Designing a Minibinder for a Bacterial Phasin

A binder for this site on the phasin protein of Bauldia litoralis had to cover nonpolar side chains without stranding the charges beside them. The mostly helical surface mixed tryptophan, leucine and phenylalanine with lysine, arginine and acidic residues, which give up favorable contacts with water when buried. All structures and outcomes described here were computed, and none was measured in an experiment.

The target sequence was: MKDFDDFVADVLEGVKALAVGALKDYTQQLTTDAGSFLESTQEKVERWGNALAEGQLTAQEFSFLMKSQKDLAILASLAAAGITAARLKRLRDDLMELIIGRAIGFFAPGG

The starting 74-residue minibinder was: QSPEAIARRIFRANWGDALFPFLRRRRAAREAGRPVAPADLEAHREFVRLSREFYEPDDEEFLEFLEELLREDA

Here is the predicted structure of the unmutated complex.
Amino acid sequence: MKDFDDFVADVLEGVKALAVGALKDYTQQLTTDAGSFLESTQEKVERWGNALAEGQLTAQEFSFLMKSQKDLAILASLAAAGITAARLKRLRDDLMELIIGRAIGFFAPGG
Amino acid sequence: QSPEAIARRIFRANWGDALFPFLRRRRAAREAGRPVAPADLEAHREFVRLSREFYEPDDEEFLEFLEELLREDA
Repeated sequence: MKDFDDFVADVLEGVKALAVGALKDYTQQLTTDAGSFLESTQEKVERWGNALAEGQLTAQEFSFLMKSQKDLAILASLAAAGITAARLKRLRDDLMELIIGRAIGFFAPGG
Repeated sequence: QSPEAIARRIFRANWGDALFPFLRRRRAAREAGRPVAPADLEAHREFVRLSREFYEPDDEEFLEFLEELLREDA
């Protein structure tokens, strides 16, 4: 069973939408950093996503649980590529919003 | 990195693990038509207090959510 792998693939497809403008040349780094975050939080994403699917969490509760993990999005590949701290902070927020939105669609309802 | 900065990062990284069990117990109590257990409310009150201690400006929505849970169940 690869439900988490399917979710990761869906998120990484969405990451292409974040890699626009000045970030176009950093698609690989953004993909790597998104994947690293998801792997580091896999147990929590599965646990909270399943709870969302079973009706044990509202989408709002799920969103705040996921937001609580924001600090684990270190974005090391982007930082090594020279993306500024201010831009990393914005990207971290955007990445969290992407992941949360995709997860709500993936796990709840009918997911 | 200072011990305080490390503690802050660890506490913040575990916000979800502290919050999720409370949300589950709260839901179970409400579905059974019972008030949230006093011990659970007290633990959540302490969690909110600690969350304020480790507050950063980006956390305002999260803190407000945590405080609303206290007000709704108190």

In the starting model, the binder's first helix laid Leu19, Phe20 and Leu23 against the target, with Arg12, Asp17 and Arg27 forming salt bridges. Its third helix gathered around target Phe64. A script chose the mutations, all in the binder, and each variant was built from and compared with the best design so far.

The first variant combined Gly16Lys, Asp17Met, Phe20Leu and Leu23Met, and was a far poorer predicted binder. No reliable complex emerged. Binder Phe20 had rested against target Arg47, Trp48, Ala51, Leu57 and Leu65, while the Gly16 backbone had hydrogen-bonded to target Ser68. Disturbing either was a plausible cause, but the mutations could not be judged separately.

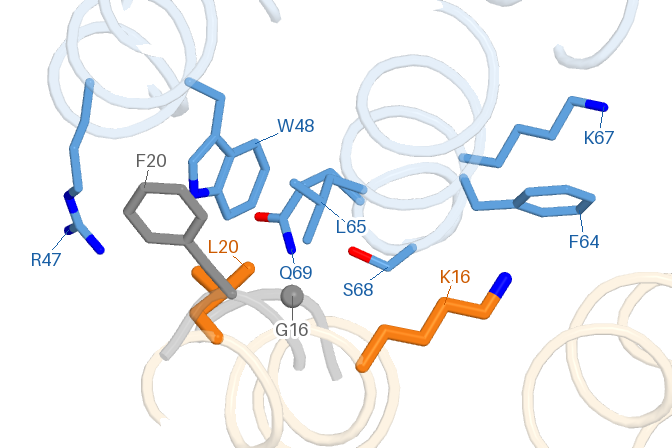
Phe20Leu and Gly16Lys are laid onto the earlier pose near target Trp48, Leu65 and Ser68, with old side chains gray, new ones orange and target residues blue. Only one of the repeated predictions is pictured each time, with dashes for its possible hydrogen bonds; some don't hold up in repeat predictions, and the text doesn't count them.

Trp15Met, Gly16Leu, Phe20Val and Glu61Trp together were predicted to be very harmful. The binder's placement was again uncertain. Its Trp15 had touched target Ser68, and its Glu61 had touched target Phe64. The variant added bulk where glycine had allowed a close backbone approach and removed it at position 20, either of which could have spoiled the fit.

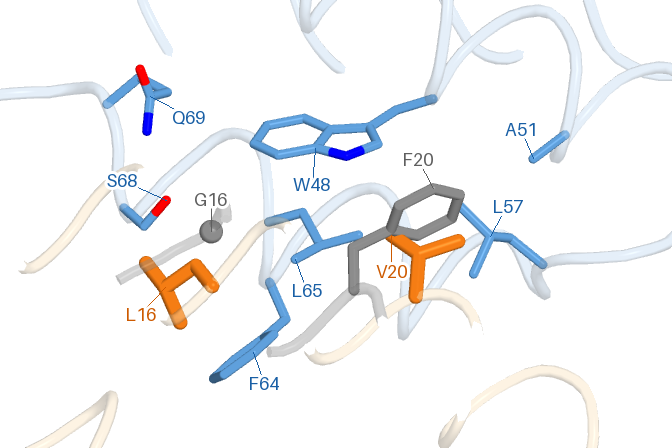
Phe20Val and Gly16Leu are shown near target Trp48, Leu57, Leu65 and Ser68.

The combination of Ala13Gly, Trp15Phe, Asp17Ala and Phe20Tyr was predicted to be harmless, though no improvement, and was not kept. Binder Tyr20 met the same residues as phenylalanine had, and Phe15 still reached target Ser68. Ala17 gave up the salt bridges to target Lys44 and Arg47, and Gly13 only grazed target Gln69. Those links seemed dispensable, although new contacts from binder Arg24 and Arg27 to the target's loop may have compensated.

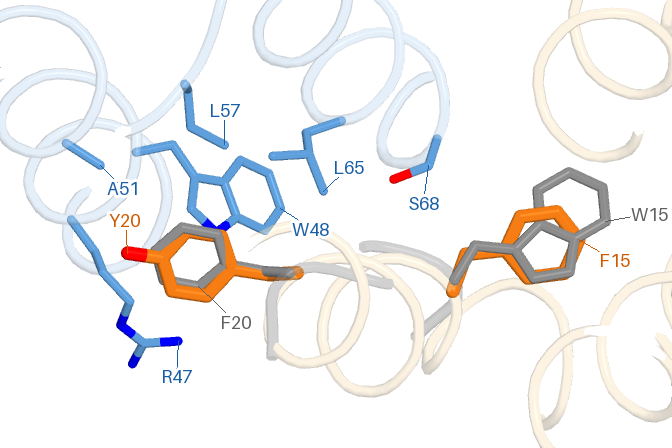
Phe20Tyr and Trp15Phe are shown with target Arg47, Trp48, Leu65 and Ser68.

A much poorer predicted binder came from Arg12Leu, Phe20Leu, Arg26Leu and Glu61Asp. It could not be placed with confidence. Leucine could not reproduce the salt bridge from binder Arg12 to target Asp71, and position 20 had again lost its ring, a feature shared by every setback to that point.

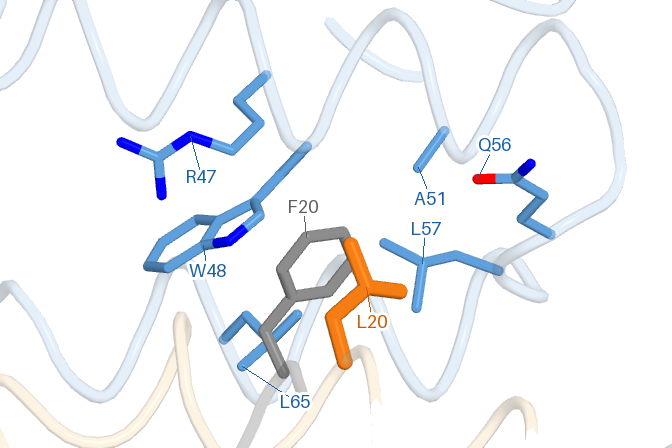
Phe20Leu is shown with target Arg47, Trp48, Ala51, Leu57 and Leu65.

Arg9Ile alone was predicted to be helpful, and the variant became the best design so far. The arginine had only brushed target Asp71, and isoleucine made no lasting target contact. Elsewhere, binder Asp59 paired with target Lys70 and binder Phe62 reached target Ser68, while the links from binder Ala13 to target Gln69 and from binder Asp17 to target Lys44 disappeared. The benefit may have come indirectly, from a small shift in how the binder sat.

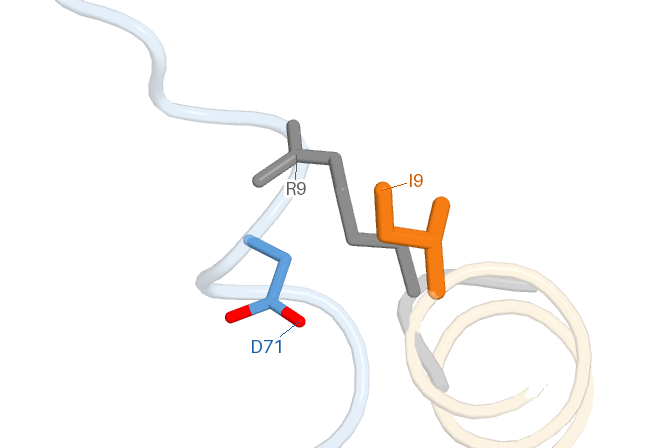
Arg9Ile is shown with target Asp71.

Asp17Ala, Leu19Ile, Phe20Ile and Glu61Val made a far poorer predicted binder. No dependable pose remained. The binder's Asp17 and Glu61 had been paired with target Arg47 and Lys67, respectively, and its Leu19 had lain against target Leu65. Besides removing those charges, the variant introduced beta-branched residues, which tend to suit helices poorly and may have altered the packing.

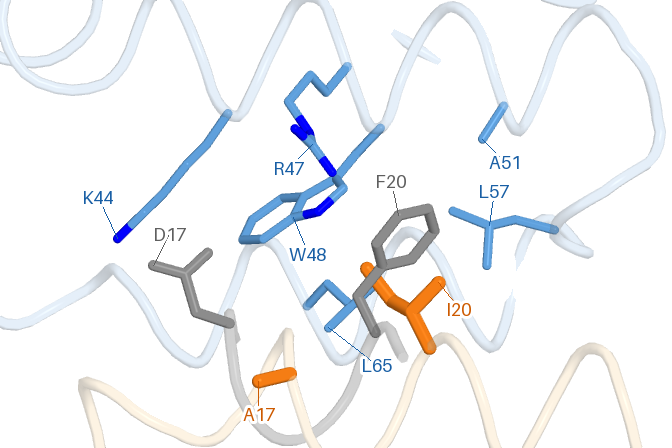
Phe20Ile and Asp17Ala are shown near target Lys44, Arg47, Trp48 and Leu65.

The single mutation Arg27Leu was predicted to be very harmful. Arginine had lain along target Gln56, hydrogen-bonded to its backbone and formed a salt bridge with target Glu61. Leucine kept only the packing against Gln56, and some distant contacts also lapsed. The charged, hydrogen-bonding tip of arginine therefore appeared to supply something that nonpolar contact could not.

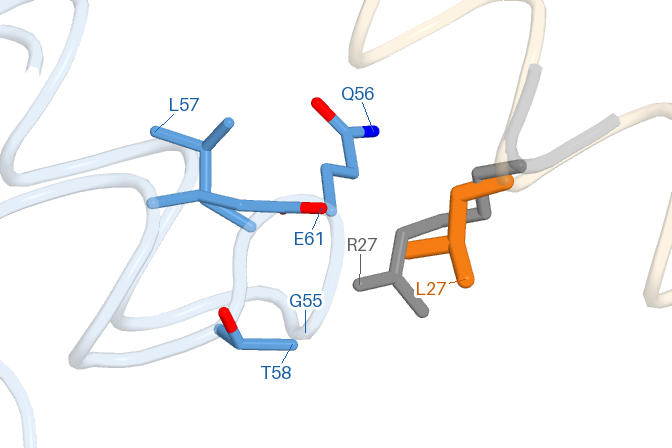
Arg27Leu is shown with target Gly55, Gln56, Leu57 and Glu61.

With Asp58Asn, the design became a poorer predicted binder. This binder loop residue had formed a salt bridge with target Lys89 while sitting near the like charge of target Asp93. Neutral asparagine held no steady target contact, and the bridge from binder Glu61 to target Lys67 also vanished. The attraction was apparently worth more than relief from the repulsion.

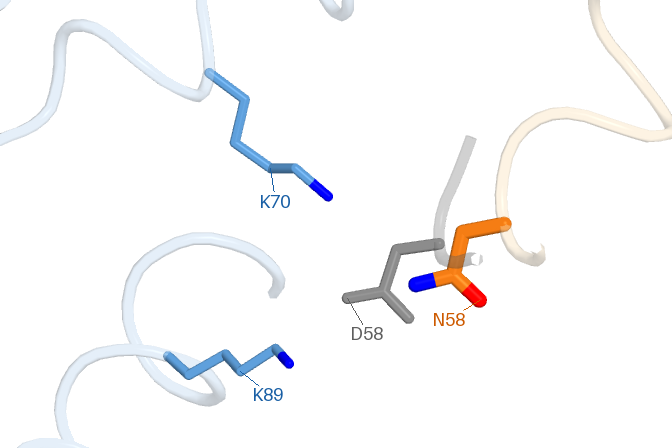
Asp58Asn is shown with target Lys70 and Lys89.

Ile9Ala, Pro21Asp, Leu41Val and Phe65Tyr were jointly predicted to do great harm. Of these binder positions, only 65 engaged the target. Phenylalanine there had contacted target Gln60, Glu61 and Phe64, whereas tyrosine lost Gln60 and added a hydrogen bond to Glu61. Salt bridges to target Lys67 and Lys70 also broke. The hydroxyl may have displaced the ring, but the other mutations could equally have disturbed the binder's fold.

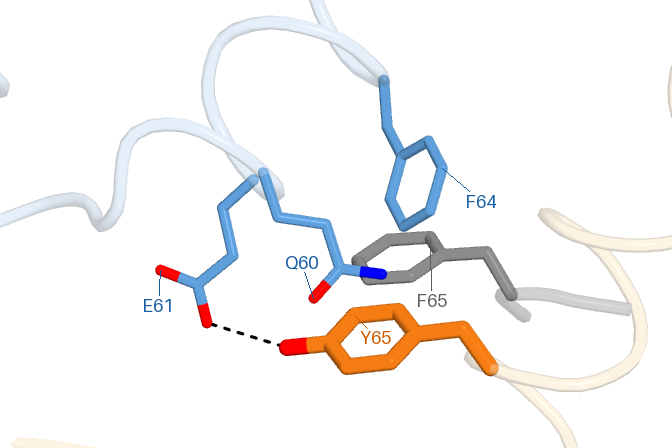
Phe65Tyr is shown with target Gln60, Glu61 and Phe64.

Trp15Arg gave a far better predicted binder and became the best design so far, retaining Ile9. Tryptophan had simply leaned on target Ser68. Arginine kept that contact and added a hydrogen bond to the serine's backbone, suggesting that a long, flexible donor suited this polar spot. Binder Arg26 also gained a salt bridge with target Glu61, and binder Leu23 met target Leu57, although the pairing of binder Asp59 with target Lys70 was lost.

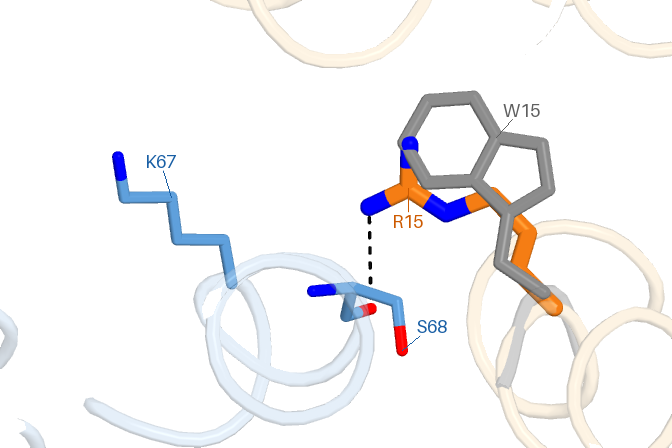
Trp15Arg is shown with target Lys67 and Ser68.

Leu23Met, now tried alone, was predicted to be very harmful. Methionine touched target Leu57, Glu61 and Leu65 just as leucine had, so the contacts did not explain the loss. The branched, less flexible leucine may have filled the space more snugly.

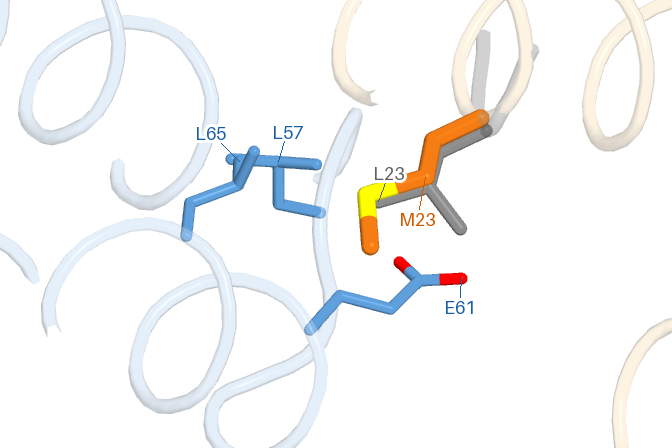
Leu23Met is shown with target Leu57, Glu61 and Leu65.

A far poorer predicted binder also resulted from Phe20Ser. Serine hydrogen-bonded to target Trp48 and still touched target Leu65, but no longer reached Arg47, Ala51 or Leu57. The bridge from binder Arg26 to target Glu61 disappeared too. A small polar group seemed a poor exchange for the broad surface of a ring.

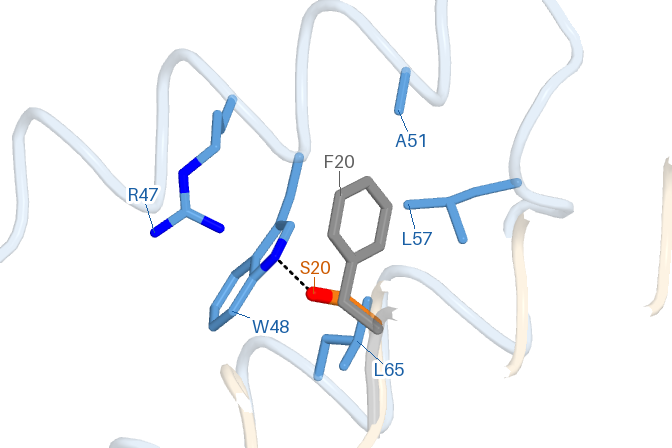
Phe20Ser is shown with target Arg47, Trp48, Ala51, Leu57 and Leu65.

Taken together, Gly16Val, Leu23Phe, Arg26Gln and Glu61Asp were predicted to be severely harmful. The model offered no trustworthy complex. Binder positions 16 and 23 had grown at close contacts, while the mutations at 26 and 61 put salt bridges to target Glu61 and Lys67 at risk. Crowding was plausible, though no one mutation could be blamed.

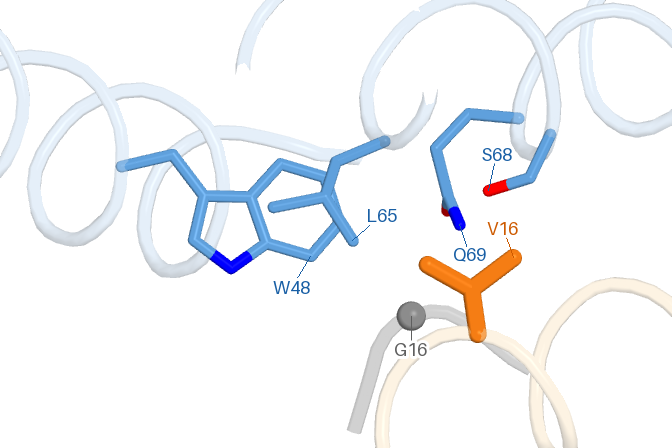
Gly16Val is shown near target Trp48, Leu65, Ser68 and Gln69.

Phe65His produced a much poorer predicted binder. Histidine stayed against target Gln60 and Phe64 but lost target Glu61, as did binder Leu23 and Arg26. New contacts from binder Leu19 and Leu66 to target Phe64 did not make up the difference. The smaller, more polar ring probably covered this surface less well.

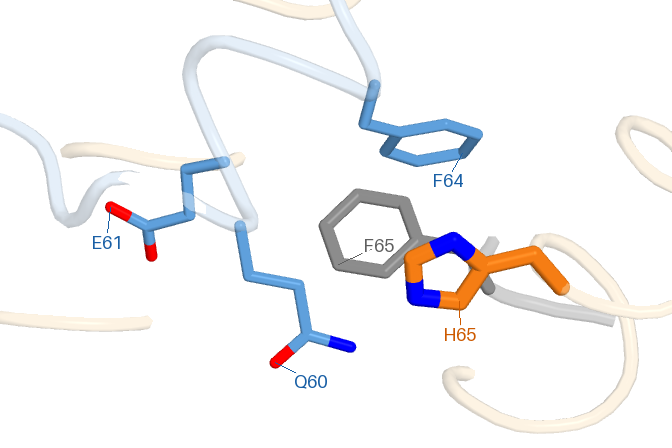
Phe65His is shown with target Gln60, Glu61 and Phe64.

The charge reversal Arg27Asp was predicted to be very harmful. It removed arginine's hold on target Gln56 and placed a negative charge beside target Glu61, turning attraction into repulsion. Binder Arg24 picked up a hydrogen bond to Gln56, but this did not rescue the variant.

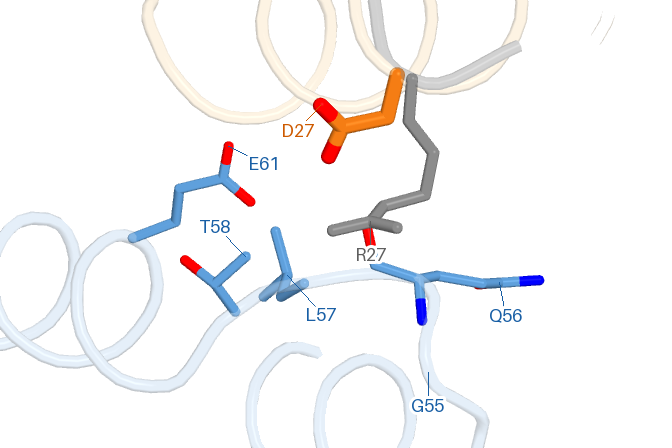
Arg27Asp is shown with target Gln56, Leu57 and Glu61.

On its own, Phe20Ile made the design a far poorer predicted binder. The lone mutation was enough to leave the binding pose unresolved. Since isoleucine is strongly nonpolar, hydrophobicity alone did not seem sufficient for the patch around target Trp48, which probably needed the reach and flat face of a ring.

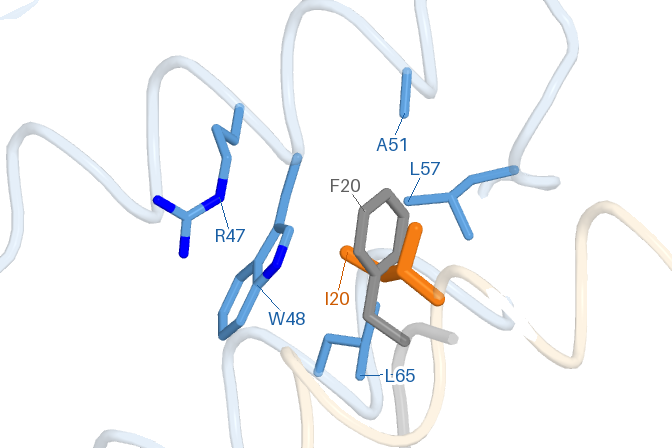
Phe20Ile is shown with target Arg47, Trp48, Ala51, Leu57 and Leu65.

Gln1Pro, Pro21Val, Val48Ile and Ala74Gln were together predicted to be helpful, and all were carried forward. None of these binder positions touched the target steadily, before or after. Binder Leu19 gained contact with target Phe64, while the links from binder Gly16 to target Ser68 and from binder Leu23 to target Leu57 lapsed. These changes offered no clear explanation. Removing a proline from the first helix may have helped, but that mutation was not isolated.

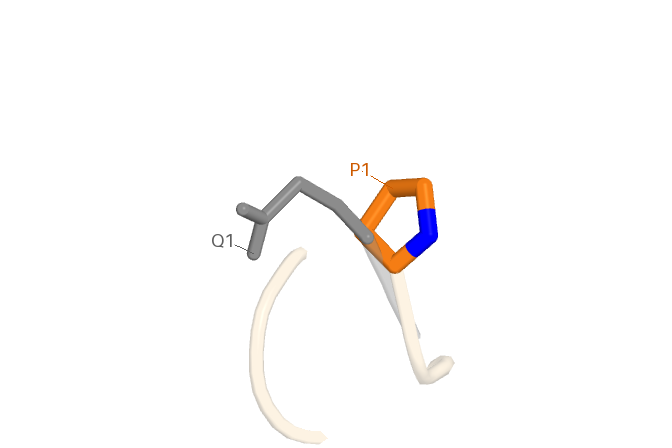
Gln1Pro is shown with no target residue close enough to be drawn.

Phe20Trp was predicted to be harmless, leaving the design about as good as before, and was not adopted. Tryptophan reached the same target residues as phenylalanine: Arg47, Trp48, Ala51, Leu57 and Leu65. The patch appeared to accept a larger aromatic side chain without rewarding it.

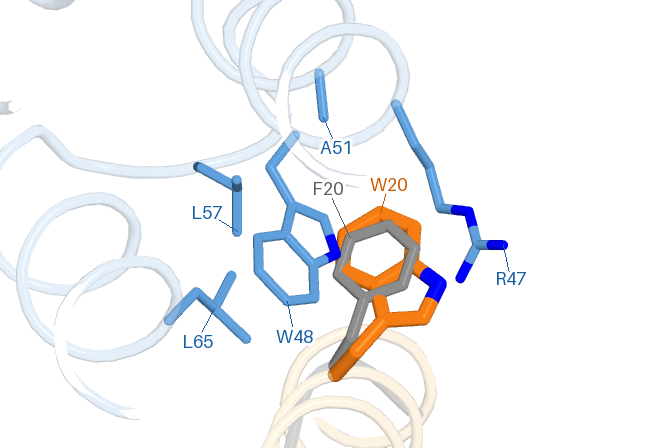
Phe20Trp is shown with target Arg47, Trp48, Ala51, Leu57 and Leu65.

The best design overall carried Gln1Pro, Arg9Ile, Trp15Arg, Pro21Val, Val48Ile and Ala74Gln. It was a far better predicted binder than the starting design, with a confidently modelled interface.

Its sequence was: PSPEAIARIIFRANRGDALFVFLRRRRAAREAGRPVAPADLEAHREFIRLSREFYEPDDEEFLEFLEELLREDQ

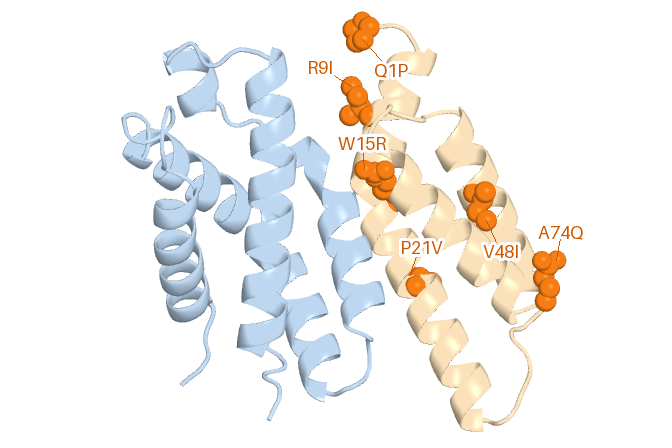
The final complex is shown with the target pale blue, the binder pale orange and the side chains that differ from the start as orange spheres.

For this target, the predictions favored an aromatic ring at binder position 20, against the patch around target Trp48. Phenylalanine and tryptophan both served, as did tyrosine within a combined variant. They also favored leucine at binder position 23, beside target Leu65, and phenylalanine at binder position 65, beside target Phe64. Around these nonpolar contacts, they favored binder Arg15 for the backbone of target Ser68, binder Arg27 for the backbone of target Gln56 near the acidic Glu61, and binder Asp58 for target Lys89.

The predictions disfavored small or aliphatic residues at binder position 20, methionine at 23, histidine at 65, and loss of the native charge at 27 or 58. Enlarging binder Gly16 also looked risky, though it was only tried alongside other mutations. The modelled site was best served by closely fitting nonpolar side chains, bordered by charged groups with well-placed partners.